# Mutating a three-helix minibinder on the helical face of DarP

The binder covers a surface built mostly from helices of its target. Part of that surface is nonpolar, with leucines, alanines and a glycine; around it lie polar side chains and a cluster of arginines. A good partner therefore has to offer nonpolar side chains in some places and polar or acidic ones in others. The target is the dual-action ribosomal maturation protein DarP from a *Candidatus* Competibacteraceae bacterium, possibly a single domain of it. The binder is a minibinder of 63 residues.

Target sequence: MAADSTDSPDDDFIDPYDGPSKSQLKREALAVRDLGVELVKLTATQLEKIPLPDDIRAAVEQAQRIKAHGGRRRQLQYIGKLLRQLDTEPIATALTDLQSGAVIAKRELHWLEQTRDALIAGEDGALDGIFDRYPQAERQHLRRLIEKARREQARNRPPATSREIFRYLRDLMQSS

Starting binder sequence: SPALSKAELMDILMNGGYSELKEVLLEQVAADGDLDDDEIEETVDKMLNDMEIIYAHIMHNGQ

In silico complex, binder last:
Amino acid sequence: MAADSTDSPDDDFIDPYDGPSKSQLKREALAVRDLGVELVKLTATQLEKIPLPDDIRAAVEQAQRIKAHGGRRRQLQYIGKLLRQLDTEPIATALTDLQSGAVIAKRELHWLEQTRDALIAGEDGALDGIFDRYPQAERQHLRRLIEKARREQARNRPPATSREIFRYLRDLMQSS
Amino acid sequence: SPALSKAELMDILMNGGYSELKEVLLEQVAADGDLDDDEIEETVDKMLNDMEIIYAHIMHNGQ
């Protein structure tokens, strides 16, 4: 019986001594090519955090400078060749860790922005939700900020207090 | 016109949020003049991703 995956189209037992098939080797090569594509998308700061051998690092940096589609494609194929010669798990793990941080940050920033706007708009439950989630929040201080931000908006003033609310919420998240 | 530094862009993100930073980046990248709309959007997306990683580092490693 294959390992508990009974909804697989192939629920027959798979011989554990199977070496990689031609089809499996092709899929692995495509995964390595995708890794090269993701590396080329990185900024210099991000790429510094990836444990790349010097030759692969130089090859990725060269690909980042190429504008011509055909030249970039050839450079990506070269990067793939280099990557197939080593264990890429540390590289893939570091890349995943960077992107996981970005996903979390984007979700947090989206929440901060939407929550600030909901508080200023007076949406039902928004203020009480903050005090439920962050018991350390200073109730009267936040109410004063919200009222001030509404006055600024009504008078077409620069939104200085909207930024104060954003920072306050961000600081609550960080202190939790 | 002079582009904002990475530190200035991070200040916008930390105090004004994602939408404000994106608007600034779109204006700054479009000023290059050599990029079409798709290239501008791709460039801005890459910069936003970099800034999000930096934000996550700051918030996770709370200094």

In the starting model, helix 3 of the binder ran along the nonpolar strip. I53 packed on the target's Q46, L98 and A102, Y55 on A105 and L109, and A56 on G101. D50 hydrogen-bonded to T43 and Q46 at one edge. Helix 1 brought M14, N15 and G16 to the target's arginines, and at the start of helix 2, Y18 lay on K106 while E20 formed a salt bridge with R163.

Everything here is computed: the structures are models, the outcomes are predictions of interface quality, and no experiment stands behind either. Each mutant was built from the parent, meaning the best design up to that point, and replaced it only if predicted to be better.

## 1. E52->R

A single change was made to the binder, E52->R in helix 3. The predicted outcome for binding was a steep decline, and the parent was kept. E52 had packed on the target's A102 and K106. With arginine there, the model offered no placement of the binder that could be trusted, so the new contacts cannot be read. The likely problem was charge: the mutation swapped an acidic side chain for a basic one beside a lysine.

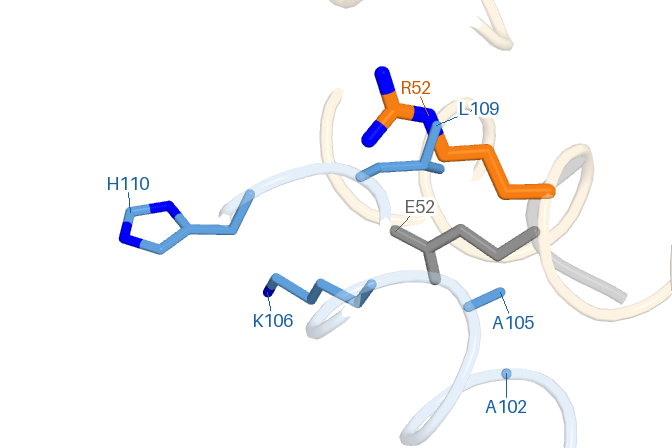
Close-up of E52->R laid onto the earlier design's pose, with the old side chain in gray, the new one in orange and the target's A102, A105, K106, L109 and H110 in blue. Here and below, any dashes link polar atoms that lie close in one sampled model; the discussion ignores those that don't recur across predictions.

## 2. N15->Y/E52->R

This mutant paired N15->Y in helix 1 with E52->R in helix 3. Computationally, it bound far less favorably than the parent, which stayed in place. N15 had packed on the target's R167 and hydrogen-bonded to it, and E52 had again faced A102 and K106. Neither new side chain could be placed with confidence. Since E52->R had already failed alone, it may account for the whole loss, and the pair says little about tyrosine at position 15.

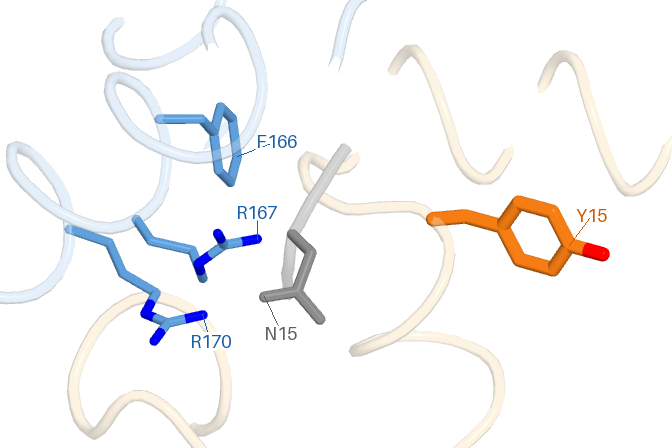
Close-up of N15->Y laid onto the earlier design's pose, with the target's F166, R167 and R170.

## 3. I53->K/G62->T

Here I53->K in helix 3 was combined with G62->T in the loop near the binder's C-terminus. The double mutant was predicted to bind the target much less avidly than the parent, and it was dropped. I53 had packed on Q46, L98 and A102; K53 only grazed Q46. G62 had made slight contact with Q174, and T62 made no lasting contact. M14 also lost its packing on R170, and E52 its packing on A102. A charged lysine probably suited the nonpolar L98 and A102 poorly, although the two mutations were not separated.

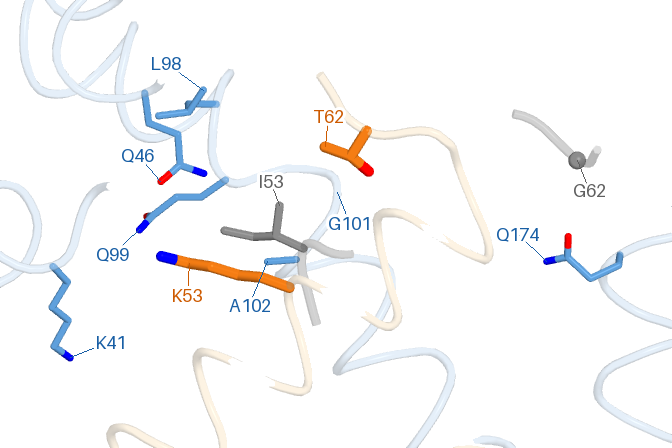
Close-up of I53->K/G62->T, with the target's K41, Q46, L98, Q99, G101, A102 and Q174.

## 4. K6->G

The mutation was K6->G, in helix 1. As far as predicted binding goes, it was neutral: the mutant came out about level with the parent, which was retained. K6 had hydrogen-bonded to the target's T45. Glycine has no side chain to replace that bond, and G6 kept no steady contact with the target. The inference is that the K6 bond to T45 contributed little to the predicted binding.

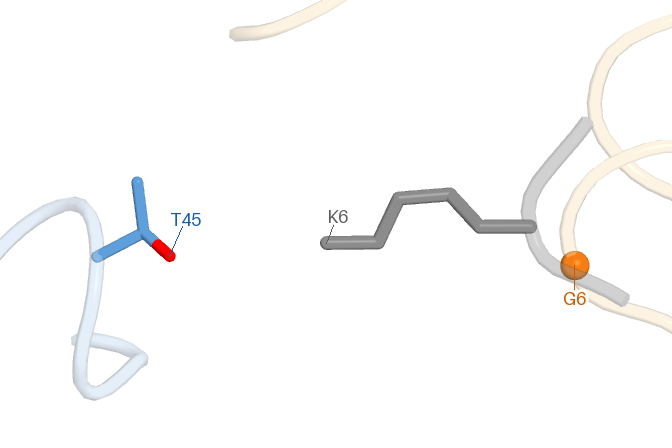
Close-up of K6->G, with the target's T45.

## 5. Y18->Q

The mutation was Y18->Q, at the start of helix 2. With it in place, predicted binding was stronger than for the parent, so Q18 was carried forward. Y18 had packed on K106. The Q18 side chain hydrogen-bonded to the backbone of K106 and packed on L109, while the binder's own backbone at position 18 hydrogen-bonded to E113. Nearby, N49 gained a hydrogen bond to K106 and E52 a salt bridge with it, though E52 gave up its packing on A102. Glutamine's polar side chain probably helped by adding a hydrogen bond that tyrosine had not made here.

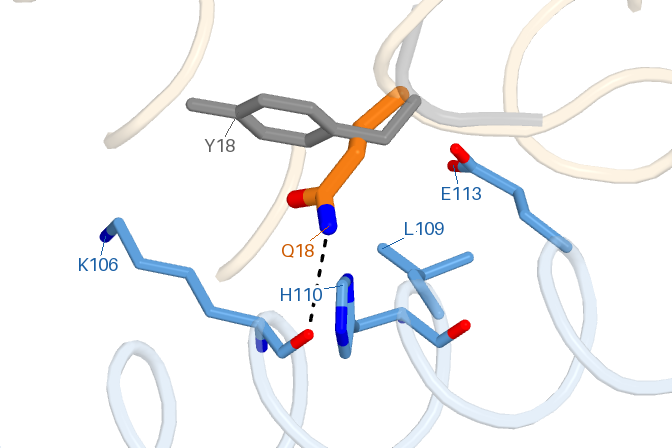
Close-up of Y18->Q, with the target's K106, L109, H110 and E113.

## 6. L13->T/Y55->I

Built on the Q18 parent, this mutant joined L13->T in helix 1 with Y55->I in helix 3. As a variant of the parent, it was predicted to be a far weaker binder, and the parent stood. L13 had packed on the target's L109, and Y55 on A105 and L109. No reliable pose came out for the mutant. Both mutations touched the same leucine: threonine is smaller and more polar than leucine, and isoleucine lacks tyrosine's aromatic ring. Either change could have weakened the packing, and the result does not say which mattered more.

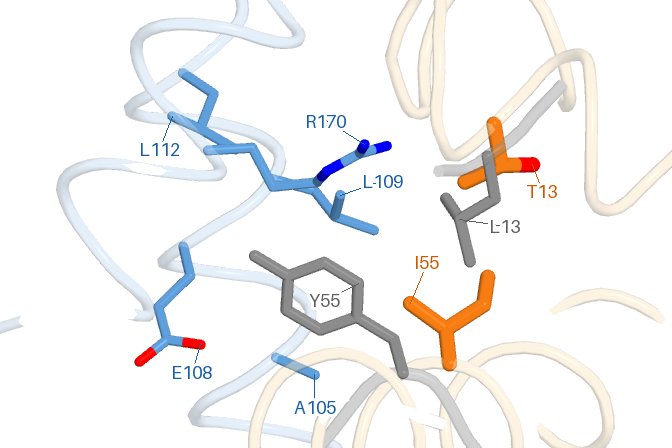
Close-up of L13->T/Y55->I, with the target's A105, E108, L109, L112 and R170.

## 7. G16->L/I53->Q

Two mutations were made together, G16->L at the end of helix 1 and I53->Q in helix 3. The predicted outcome for binding was a severe decline, so neither was kept. G16 had hydrogen-bonded to R116 through its backbone, and I53 had packed on Q46, L98 and A102. The mutant's pose was too uncertain to show what replaced these contacts. Glutamine is more polar than isoleucine and so probably a poorer match for L98 and A102, but leucine's added bulk at position 16 may have done harm as well.

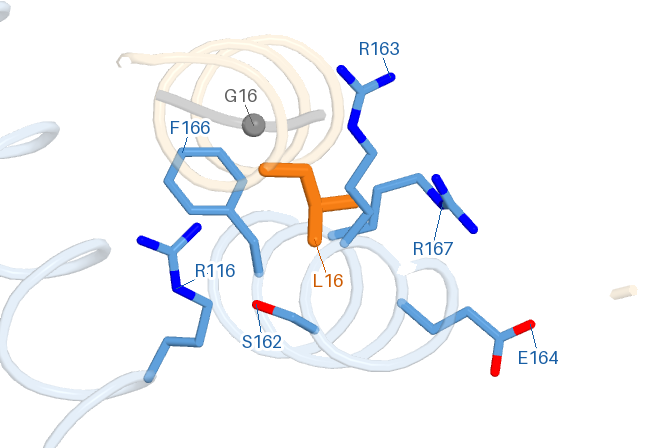
Close-up of G16->L laid onto the earlier design's pose, with the target's R116, S162, R163, E164, F166 and R167.

## 8. N15->W

N15->W was made alone in helix 1. Computationally, the mutant bound much less favorably than the parent, and N15 remained. In the current parent, N15 packed on R167, and W15 packed on the same arginine. The listed contacts therefore do not explain so large a loss. Tryptophan's much greater size is a possible cause, but that is only an inference.

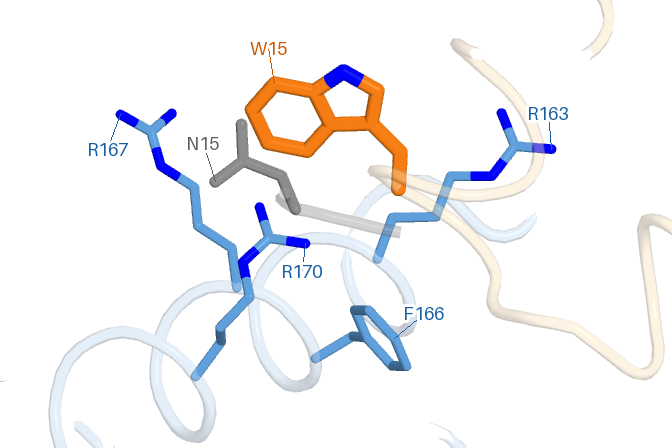
Close-up of N15->W, with the target's R163, F166, R167 and R170.

## 9. I12->F/E52->L

This mutant carried I12->F in helix 1 and E52->L in helix 3. It was predicted to bind the target far less avidly than the parent, which was left unchanged. I12 had only brushed against R163. E52 had done more, packing on A105 and K106 and forming a salt bridge with K106. The model gave no dependable position for either replacement. Leucine carries no charge and cannot form that salt bridge, which may be part of the reason; the share due to F12 is unknown.

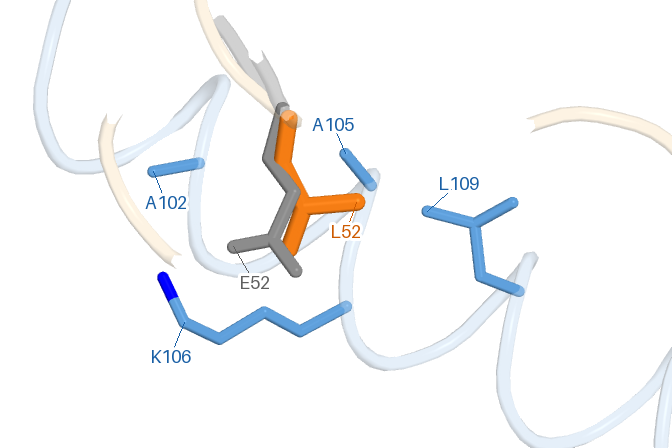
Close-up of E52->L laid onto the earlier design's pose, with the target's A102, A105, K106 and L109.

## 10. D50->L

The mutation was D50->L, in helix 3. As far as predicted binding goes, it was strongly detrimental, and D50 was kept. D50 had hydrogen-bonded to T43 and packed on T43 and Q46, whereas L50 had no steady contact with the target. Elsewhere, M14 lost its packing on R170 and Q18 its backbone hydrogen bond to E113, while N15 gained packing on R163. Leucine's side chain cannot hydrogen-bond, which probably made it a poor substitute beside the polar T43 and Q46.

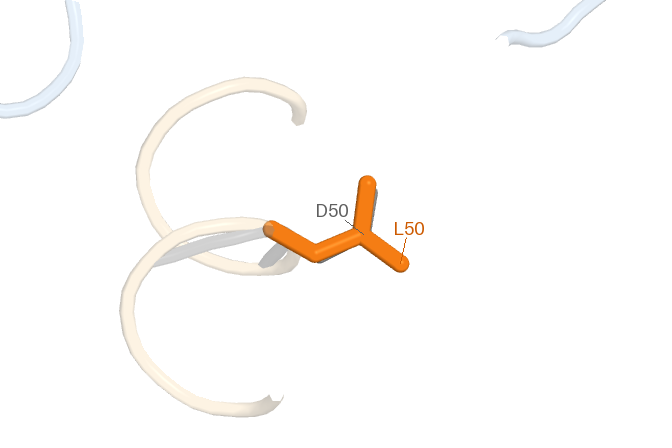
Close-up of D50->L with the old binder laid onto the new pose, where no target residue is close enough to be drawn.

## 11. E52->P/Y55->W

Both mutations here fell in helix 3: E52->P and Y55->W. With them in place, predicted binding was far weaker than for the parent, and both were discarded. E52 had packed on A105 and K106 and paired with K106 in a salt bridge, and Y55 had packed on A105 and L109. The mutant's contacts could not be modelled with confidence. Proline tends to disrupt helices and is the likelier culprit, but Y55->W was not tested by itself.

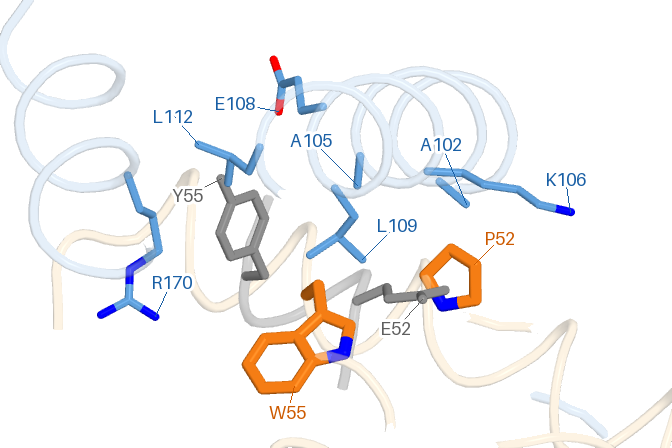
Close-up of E52->P/Y55->W, with the target's A102, A105, K106, E108, L109, L112 and R170.

## 12. Q18->V/E52->W

This mutant combined Q18->V in helix 2 with E52->W in helix 3. As a variant of the parent, it was predicted to be an equally effective binder, and the parent kept Q18 and E52. V18 lost the side-chain hydrogen bond to the backbone of K106 but packed on L109 and H110, and its own backbone still bonded to E113. W52 gave up the salt bridge with K106 and packed on A102, K106 and L109. N49 lost its hydrogen bond to K106, while M59 gained a backbone hydrogen bond to Q174. The added nonpolar packing may have offset the lost polar contacts.

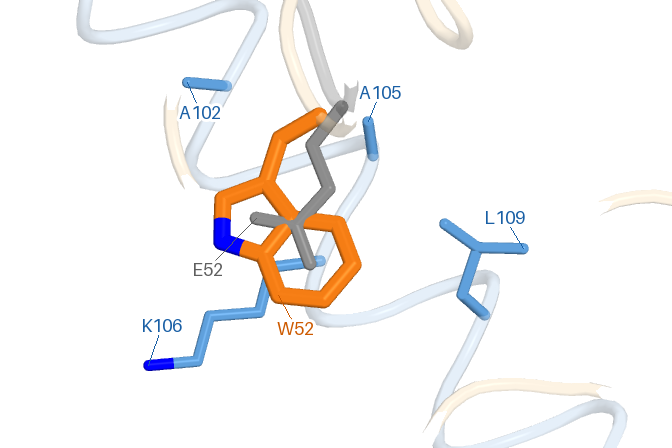
Close-up of E52->W, with the target's A102, A105, K106 and L109.

## 13. G17->Q/D50->L

G17->Q, in the loop between helices 1 and 2, was made together with D50->L in helix 3. The predicted outcome for binding was a marked decline, and the parent was unchanged. G17 had only skimmed E113 and F166, while D50 had hydrogen-bonded to T43 and packed on T43 and Q46. The binder could not be placed reliably. D50->L had already proved very costly alone, so losing the aspartate probably explains much of this result, and G17->Q remains unjudged.

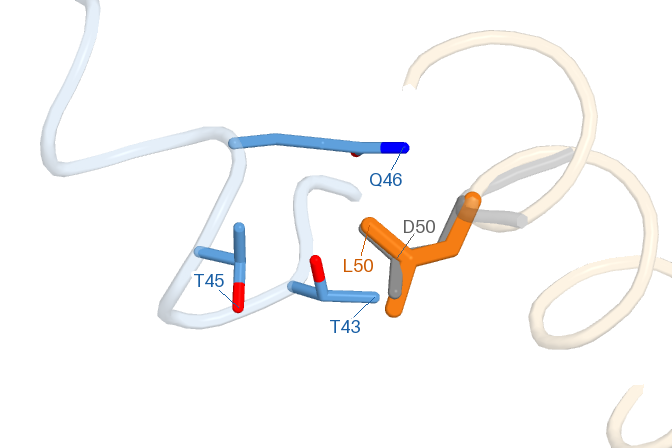
Close-up of D50->L laid onto the earlier design's pose, with the target's T43, T45 and Q46.

## 14. N49->Q/A56->F

Two helix 3 mutations were made together, N49->Q and A56->F. Computationally, the mutant bound more favorably than the parent, and both were carried forward. N49 had hydrogen-bonded to K106, whereas Q49 barely reached Q46 and A102. A56 had packed on G101; F56 packed on G101 and I104. D50 gained a hydrogen bond to Q46, and E52 lost its salt bridge with K106. The larger, nonpolar phenylalanine probably helped by covering I104, but the two mutations were never separated.

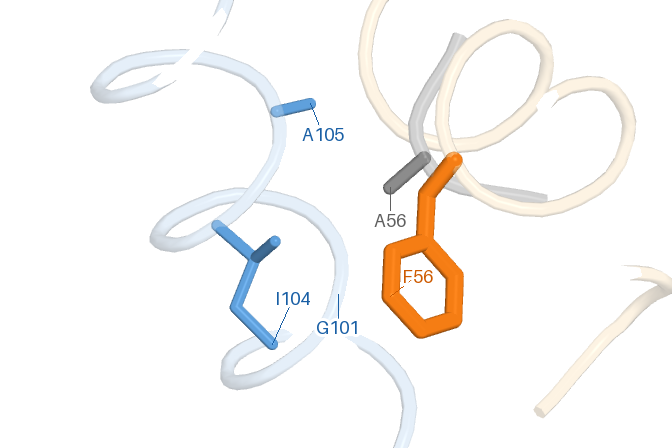
Close-up of A56->F, with the target's G101, I104 and A105.

## 15. E52->R

E52->R was made again, now in the parent carrying Q18, Q49 and F56. The mutant was predicted to bind the target far less avidly than this parent, and E52 stayed. E52 packed on K106 here, without the earlier salt bridge. R52 could not be positioned with any certainty. As before, putting a positive charge next to K106 is the probable fault.

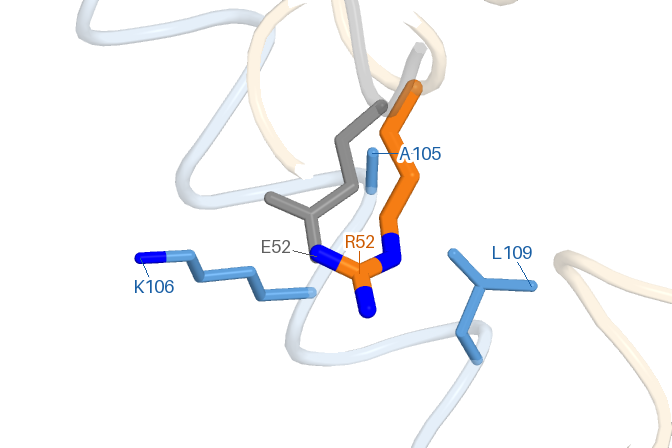
Close-up of E52->R laid onto the earlier design's pose, with the target's A105, K106 and L109.

## 16. N15->D/E52->R

N15->D in helix 1 was joined to E52->R in helix 3. As far as predicted binding goes, the pair was highly detrimental, and the parent was kept. N15 had packed on R163 and R167 and hydrogen-bonded to R167, while E52 had packed on K106. No trustworthy pose emerged. An acidic side chain near arginines is reasonable chemistry, but E52->R was ruinous alone and could hide any benefit from D15.

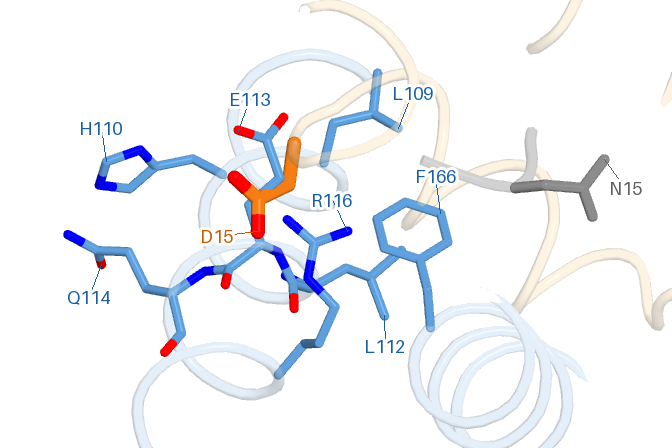
Close-up of N15->D laid onto the earlier design's pose, with the target's L109, H110, L112, E113, Q114, R116 and F166.

## The best design and what this surface wants

The best design was the parent left standing at the end: the starting binder with Y18->Q/N49->Q/A56->F. It was predicted to bind better than the start, through an interface modelled with confidence.

Final binder sequence: SPALSKAELMDILMNGGQSELKEVLLEQVAADGDLDDDEIEETVDKMLQDMEIIYFHIMHNGQ

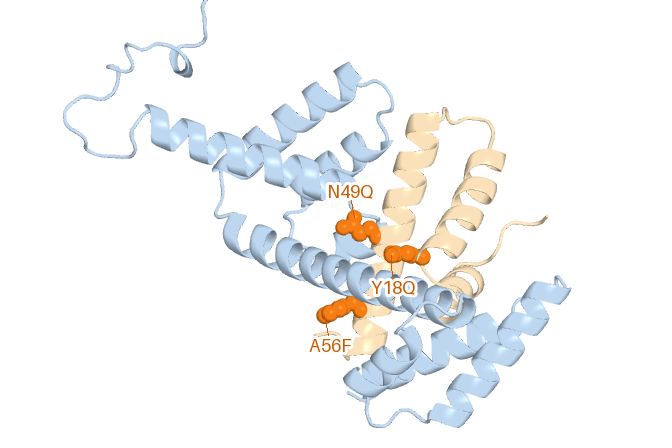
The whole final complex, with the target in pale blue, the binder in pale orange and the side chains that differ from the start as orange spheres.

The predictions favor a nonpolar core in helix 3. Position 53 faces L98 and A102 and appears to want isoleucine; lysine and glutamine both coincided with large losses, though each came with a second mutation. Position 56 seems to have room for phenylalanine against G101 and I104, with the caveat that N49->Q came with it. L13 and Y55 both pack on L109 and are best left alone, since changing them together was very costly.

Around that core, polarity matters. Position 50 should keep an aspartate that can hydrogen-bond to T43 and Q46, as leucine failed there even by itself. Position 18 favors glutamine, which reaches the backbone of K106; valine was tolerated alongside E52->W. At position 52, next to K106, arginine is the clearest thing to avoid. Glutamate is the safe choice, and tryptophan held level when paired with Q18->V.

Near the arginines R163 and R167, position 15 favors asparagine over bulky tryptophan, while tyrosine and aspartate were never tested without E52->R. G16, which meets R116 through its backbone, is prudently kept. K6 appears free to change: losing its bond to T45 cost almost nothing in the predictions.